Scientist: How can a small helical protein cover a patch of oily side chains while satisfying the charges around it? That is the problem posed by this site on a HigA family addiction module antidote from Duganella.

The target is: MIEDKMRPIHPGEILREDFMVPLKMKPAAFATVLDLPLPVLSDVLNEKRSISAEIAAHIVRHFGGHVDFWLRLQKSYDDKTASLKPGQPGPARPAASS

The starting minibinder, with 68 residues, is: SLQAVLDLLQQFAERQKFLIDAYNDAKARYEAGEDPEQARQEMEMALVLMGAAERTFAKPLYEEIYGQ

Here is the predicted structure of the unmutated complex.
């Protein structure tokens, strides 16, 4: 999309702040609900792991929507962090190059 | 602290703006008839994330929408 002036938003932030926190769930309970291994979910929530299609499918199975919604968020983050690269003193480094 | 509250409010506003844009993009596809079932599903997810369930019933709202 066009040059978005907003900071890159990792889909893990959305999942944490707009689902887990409002539901008053701890990460372990949330991992059980989504049927995901806790380390995998924790890495996503801490913005250290990308939301893969498999992870997105687990979210959609429980909460509805479509996998492409989450994959689109991840691509937007990846594209934005790639163009902001080393000169940017952002809150986190580009998490993964893949 | 006041700064921490202001930061959270700004981050919340940024997330809401991002989600509104995602909702409007999906709505445009729905109104154009472009894969309207998928577009509706994406609109629903954007609504859920924006807190349309009012932080109370994300899953019950989903079932209300699809429970016909």
């Amino acid at each position: 999309m066009i040059e978005d002036k907003m900071r890159p938003i990792h889909p893990g932030e959305i999942l944490r702040e707009d689902f887990m926190v409002p539901l008053k769930m701890k990460p372990a309970a949330f991992a059980t609900v989504l049927d995901l291994p806790l380390p995998v979910l924790s890495d996503v929530l801490n913005e250290k792991r990308s939301i893969s299609a498999e992870i997105a499918a687990h979210i959609v199975r429980h909460f509805g929507g479509h996998v492409d919604f989450w994959l689109r968020l991840q691509k937007s983050y990846d594209d934005k962090t790639a163009s902001l690269k080393p000169g940017q003193p952002g809150p986190a480094r580009p998490a993964a190059s893949s | 602290s006041l700064q921490a509250v202001l930061d959270l409010l700004q981050q919340f506003a940024e997330r809401q703006k991002f989600l509104i844009d995602a909702y409007n993009d999906a709505k445009a596809r729905y109104e154009a008839g472009e894969d309207p079932e998928q577009a509706r599903q994406e609109m629903e997810m954007a609504l859920v994330l924006m807190g349309a369930a009012e932080r109370t019933f994300a899953k019950p709202l989903y079932e209300e929408i699809y429970g016909q």

Colleague: The structures and binding effects here all come from computation, and none is measured. Each trial is compared with the parent, the best design up to that point.

Scientist: The first swap is p.Lys17His, in the binder's first helix, where lysine rests against target Met6.

Colleague: Predicted affinity falls, and the variant has no reliable pose. Histidine may be a poor substitute for lysine's flexible chain beside that methionine.

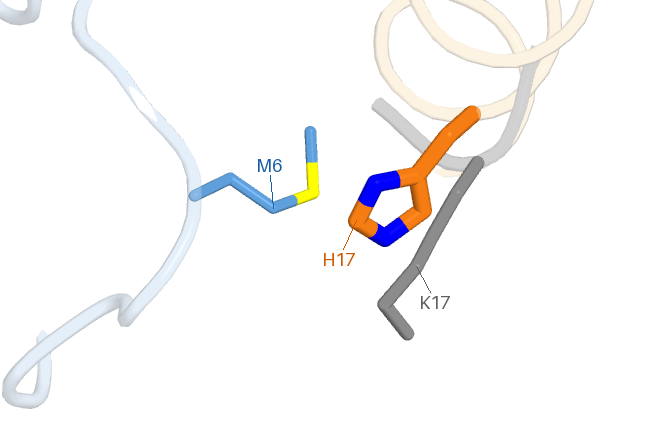
Binder p.Lys17His, overlaid on the parent's pose near target Met6, with the old side chain gray, the new one orange and target residues blue. These views use one predicted model apiece and draw its polar contacts as dashes; the description keeps to bonds found in a majority of the models.

Scientist: What about p.Leu49Tyr, in the second helix? The leucine sits among target Ile14, Asp18, Phe19, Phe69 and Trp70.

Colleague: It is a far poorer predicted binder, with no dependable placement. A larger ring with a polar tip probably fits badly in this mostly hydrophobic cluster.

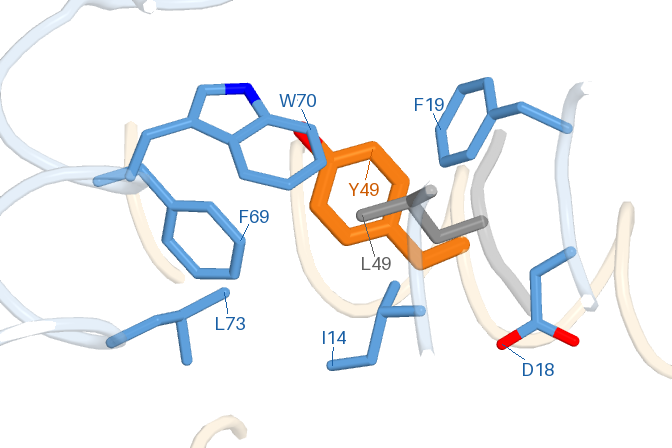
Binder p.Leu49Tyr near target Ile14, Phe19, Phe69 and Trp70.

Scientist: Next come p.Arg15Glu, p.Leu19Val, p.Lys59Glu and p.Tyr62Glu together. Binder Arg15 forms a salt bridge with target Glu13 and meets Ile14 and Glu17. Binder Leu19 grazes target Asp18 and Phe69; the other two lack steady contacts.

Colleague: The set is disfavored by the calculation, and its pose is uncertain. Reversing a charge beside target Glu13 could cause repulsion, but no single swap can be blamed.

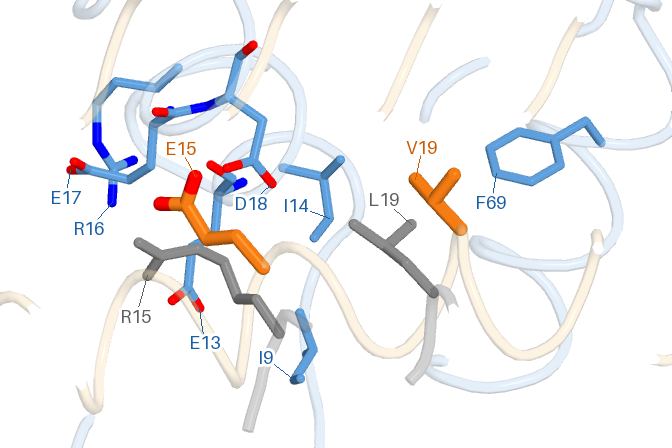
Binder p.Arg15Glu and p.Leu19Val, overlaid on the parent's pose near target Glu13, Glu17, Asp18 and Phe69.

Scientist: And p.Gln16Met? That first-helix glutamine has no regular partner on the target.

Colleague: Predicted affinity falls, with no trustworthy pose. The contacts do not explain why.

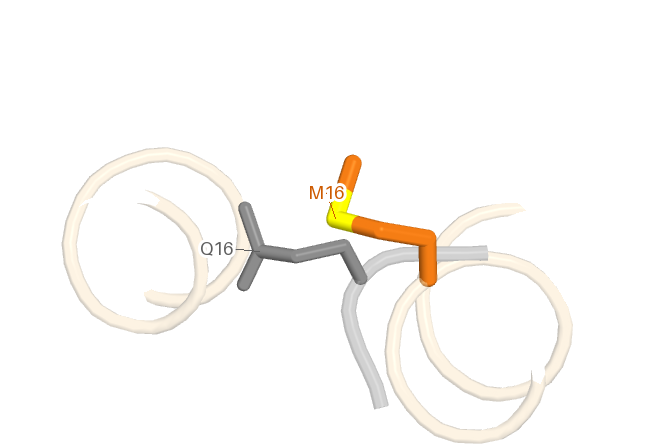
Binder p.Gln16Met, with no target residue near enough to draw.

Scientist: In the second helix, p.Gln38Tyr replaces a glutamine that lies against target His66 and hydrogen-bonds to Asp68.

Colleague: The modelled interface deteriorates sharply, leaving no clear pose. A rigid ring probably cannot reproduce the flexible amide's bonding geometry.

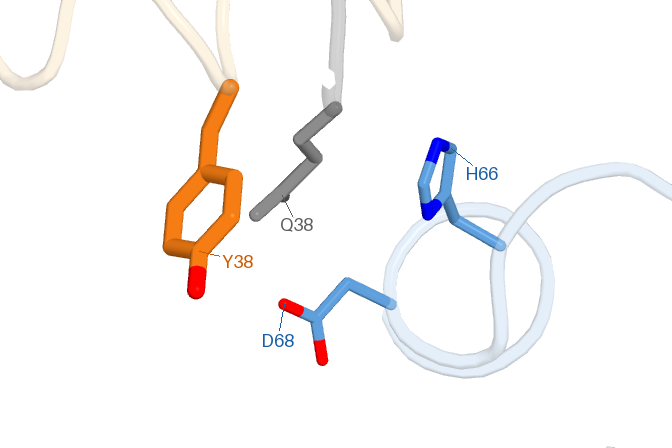
Binder p.Gln38Tyr near target His66 and Asp68.

Scientist: Suppose we combine p.Arg15Met, p.Gln38Asn, p.Leu49Val and p.Lys59Gln. The first three residues hold the target's Glu13, Asp68 and hydrophobic cluster, respectively; binder Lys59 has no steady partner.

Colleague: That is strongly disfavored by the calculation, and the binder cannot be placed with confidence. Losing a charge and shortening two contacting side chains could each contribute.

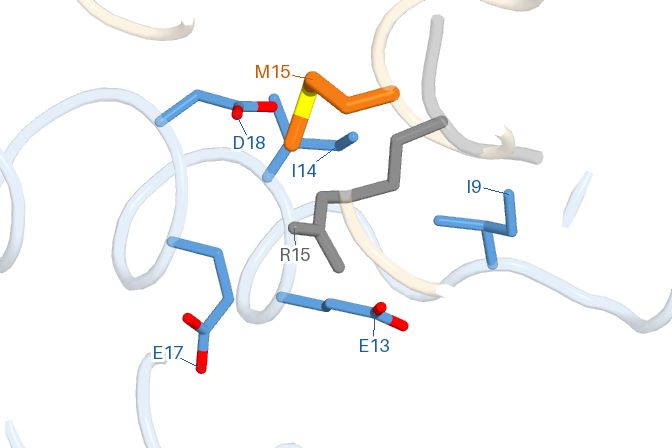
Binder p.Arg15Met, overlaid on the parent's pose near target Glu13, Ile14, Glu17 and Asp18.

Scientist: Another trial joins p.Lys17His, p.Phe18Met, p.Asp35Asn and p.Gln41Arg. Binder Lys17 touches target Met6, binder Phe18 meets target Ile9 and Leu73, and binder Gln41 meets target Gly65 and His66. The binder's loop residue Asp35 has no steady contact.

Colleague: Predicted affinity rises, so all four enter the parent. Binder Met18 keeps both partners and adds target Ile14, while binder Arg41 keeps only target Gly65. Binder His17 and Asn35 make no lasting contact. Elsewhere, binder Glu14 gains a hydrogen bond to the backbone of target Arg7, and binder Asp25 pairs with target Arg72. Methionine's flexibility may help, but the credit belongs to the group, which includes a histidine disfavored on its own.

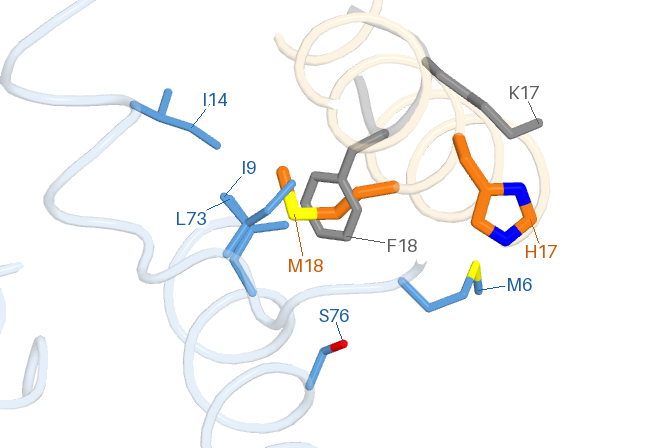
Binder p.Phe18Met and p.Lys17His near target Met6, Ile9, Ile14 and Leu73.

Scientist: On that parent, consider p.Gln3Val, p.Gln10Asp, p.Met45His and p.Ala53Lys. Binder Met45 lies on target Gly65 and Phe69. The glutamines brush the target's N-terminal stretch, and the alanine brushes target Asp18.

Colleague: Predicted affinity falls steeply, with no convincing pose. A polar histidine may suit target Phe69 less than methionine does, though the other swaps cloud that reading.

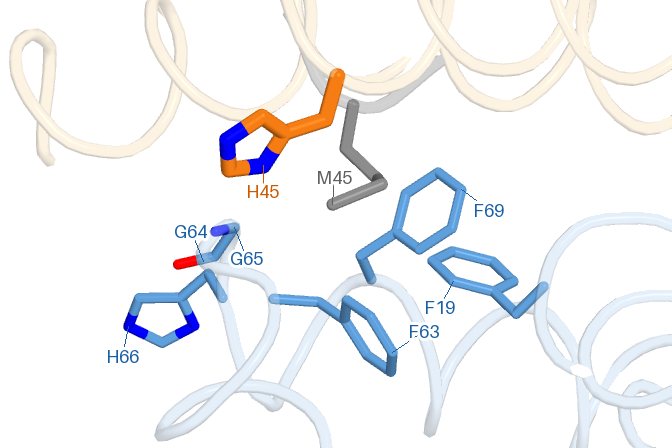
Binder p.Met45His, overlaid on the parent's pose near target Phe63, Gly65 and Phe69.

Scientist: What does p.Asp7Asn do? This first-helix aspartate has no persistent target contact.

Colleague: The modelled interface is about as good as before, and the parent stays. Asparagine finds no partner either, which may explain why the charge matters little, although some contacts shift elsewhere.

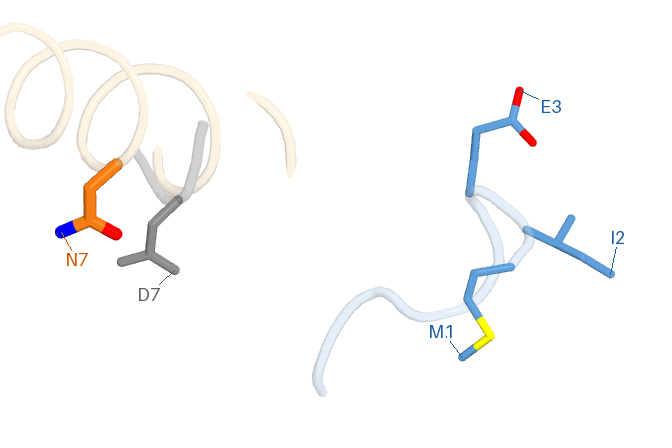
Binder p.Asp7Asn near target Met1, Ile2 and Glu3.

Scientist: Now p.Met18Val, where the methionine reaches target Ile9, Ile14 and Leu73.

Colleague: It is a better predicted binder and becomes the parent. Valine itself retains only target Ile9. Binder His17 now meets target Met6, and binder Arg15 and Arg29 meet target Glu17 and Arg72, respectively, while the recently gained backbone bond and salt bridge disappear. A compact side chain may let the helix settle more comfortably.

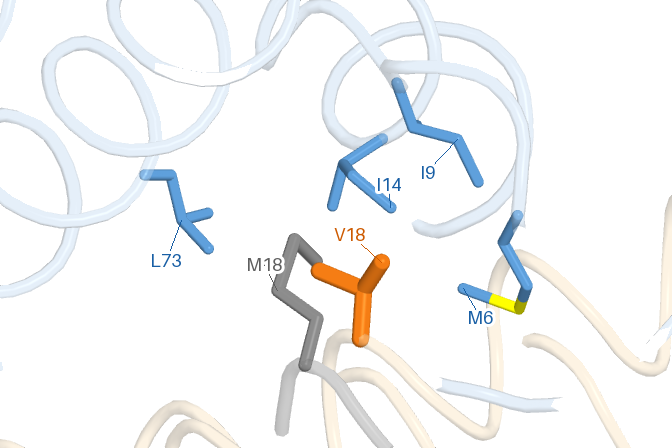
Binder p.Met18Val near target Ile9, Ile14 and Leu73.

Scientist: Earlier in that helix, p.Gln11Arg changes a glutamine that only skims target Arg7.

Colleague: The modelled interface improves, and the swap is carried forward. Binder Arg11 forms a salt bridge with target Glu13, and binder Leu19 now rests on target Ile14. The new ion pair apparently outweighs the nearby positive charges of target Arg7 and Arg16.

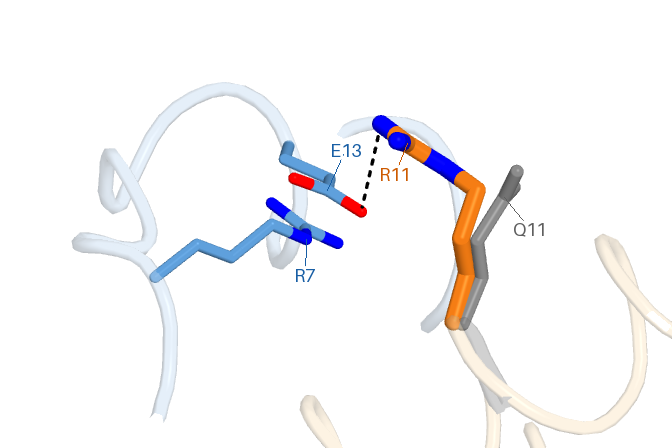
Binder p.Gln11Arg near target Arg7 and Glu13.

Scientist: Take p.His17Ser, p.Val18Phe, p.Gln38Glu and p.Pro60Arg together. In this parent, the histidine touches target Met6, the valine touches target Ile9 and Ile14, and the glutamine hydrogen-bonds to target His66 and Asp68. The proline has no steady partner.

Colleague: The result is a much poorer predicted binder with an unresolved pose. Glutamate could repel target Asp68, and phenylalanine restores bulk, but their effects cannot be separated from the rest.

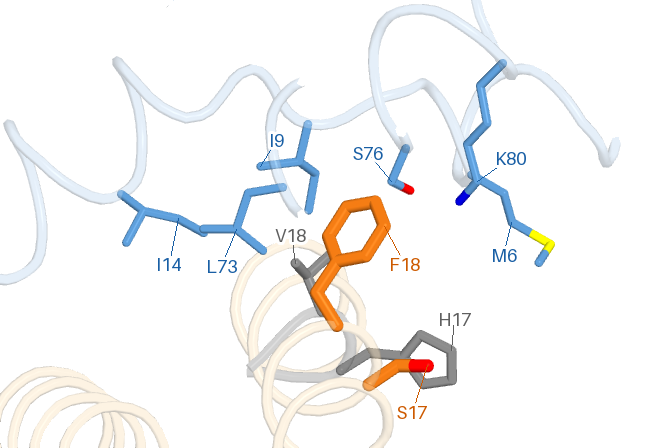
Binder p.Val18Phe and p.His17Ser near target Met6, Ile9, Ile14 and Leu73.

Scientist: How about p.Arg15Val alone? The arginine now forms salt bridges with target Glu13 and Asp18 and lies against Glu17.

Colleague: Predicted affinity falls a long way, and no reliable pose emerges. Valine has neither reach nor charge for this acidic patch, a likely explanation that also fits the sets containing glutamate or methionine here.

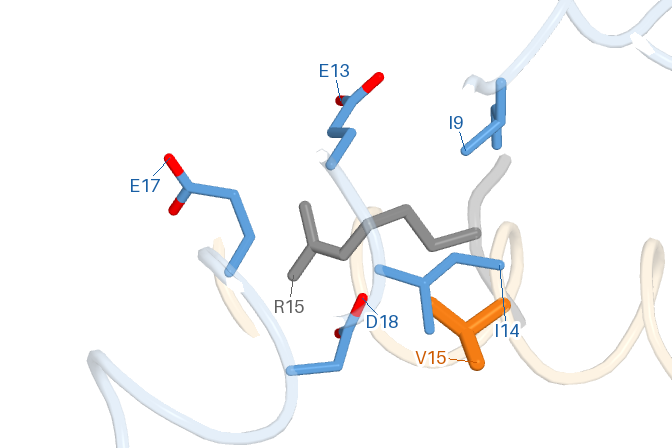
Binder p.Arg15Val near target Glu13, Glu17 and Asp18.

Scientist: With p.Arg29Asn, we replace a first-helix arginine that lies against target Arg72, positive beside positive.

Colleague: The swap is heavily disfavored by the calculation. Asparagine makes no steady contact, and binder Glu42 loses its packing against target Arg72. The long arginine may help position that target side chain, a benefit exceeding any repulsion.

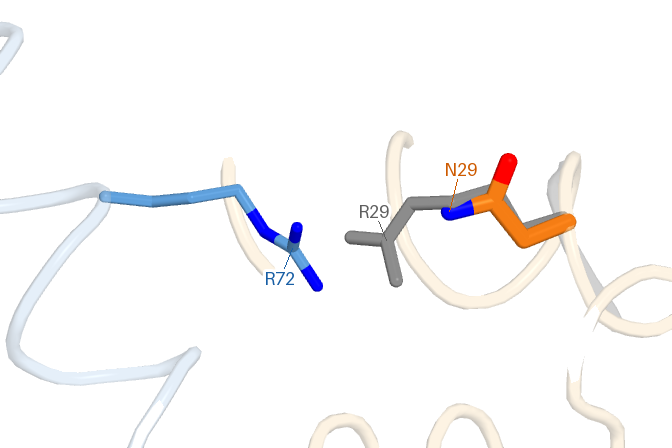
Binder p.Arg29Asn near target Arg72.

Scientist: What happens with p.Val18Met, replacing the valine beside target Ile9 and Ile14?

Colleague: Predicted affinity falls. Methionine reaches target Leu73 again, but binder Leu19 loses target Ile14, which binder Leu49 picks up. This agrees with the earlier comparison: a compact residue seems to fit better, despite touching less.

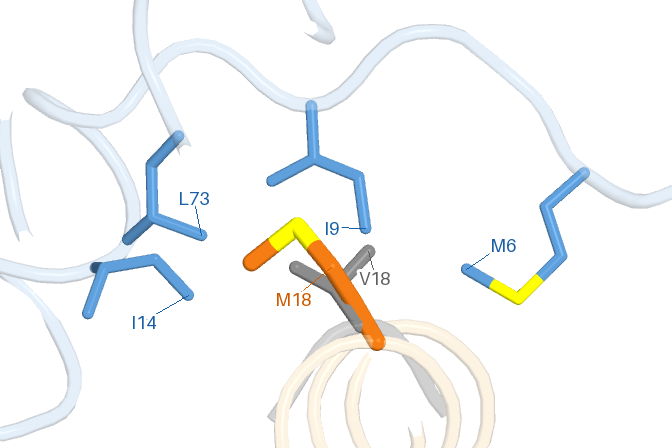
Binder p.Val18Met near target Ile9, Ile14 and Leu73.

Scientist: In the second helix, p.Glu42Leu replaces a glutamate that forms a salt bridge with target Arg72 and lies against Phe69 and the like-charged Asp68.

Colleague: The modelled interface deteriorates severely, and the pose becomes uncertain. Leucine is oily enough for target Phe69, but the lost ion pair probably matters more.

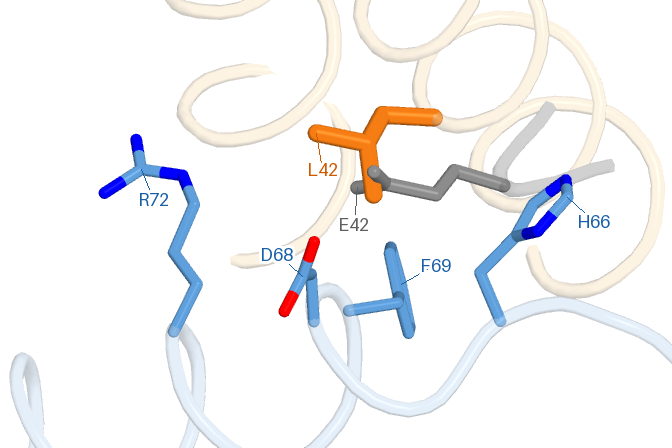
Binder p.Glu42Leu near target Asp68, Phe69 and Arg72.

Scientist: And p.Glu42Asp, with the same charge on a shorter chain? The glutamate again starts against target Asp68, Phe69 and Arg72.

Colleague: It is a far poorer predicted binder. Aspartate keeps only target Phe69, with no salt bridge. Binder Met45 also loses target Gly65, and binder Ala52 loses target Pro22. Taken with leucine, this suggests the position needs both charge and reach.

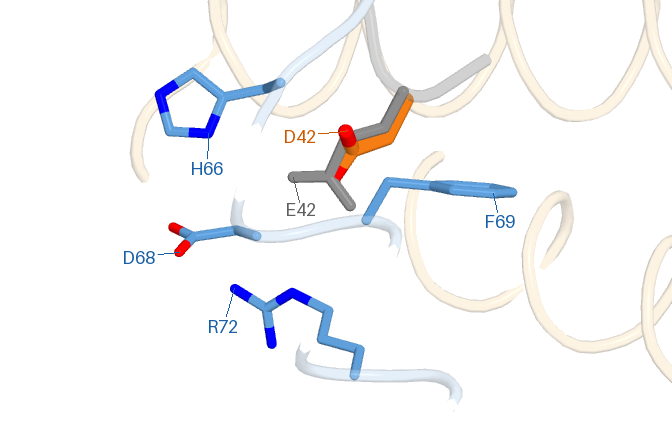
Binder p.Glu42Asp near target Asp68, Phe69 and Arg72.

Scientist: Which design is best overall?

Colleague: The one carrying p.Gln11Arg, p.Lys17His, p.Phe18Val, p.Asp35Asn and p.Gln41Arg relative to the start. It is a far better predicted binder, with a confidently modelled interface.

Its sequence is: SLQAVLDLLQRFAERQHVLIDAYNDAKARYEAGENPEQARREMEMALVLMGAAERTFAKPLYEEIYGQ

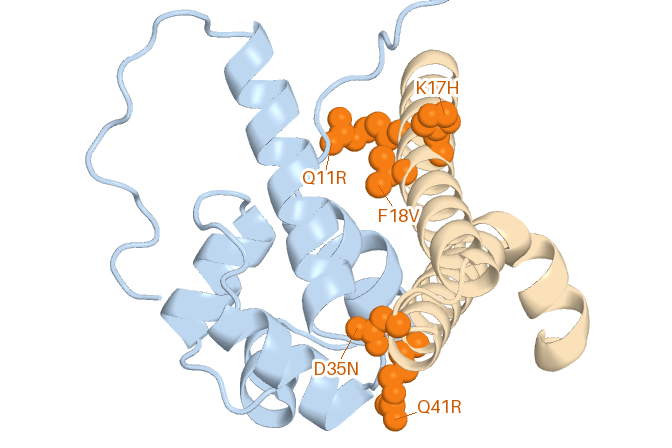
The final complex, with the target pale blue, the binder pale orange and side chains that differ from the start as orange spheres.

Scientist: So what does this target want from a binder?

Colleague: The predictions favor a hydrophobic center bordered by long polar side chains. In the center, binder Leu49 meets target Phe19, Phe69 and Trp70, binder Met45 covers target Phe63, Gly65 and Phe69, and compact binder Val18 meets target Ile9 and Ile14. On one flank, binder Arg11 and Arg15 pair with the target's acidic patch at Glu13, while binder Glu14 pairs with target Arg7. On the other, binder Gln38 offers an amide to target His66 and Asp68, and binder Glu42 and Arg29 meet target Arg72.

The calculations argue against tyrosine at binder positions 38 or 49, extra length at 18, and shortening or neutralizing the charged residues at 15, 29 and 42. Support for Met45 is less direct, since it changes only within a group. A nearby like charge or a smaller set of contacts is not, by itself, a reason to replace a residue here.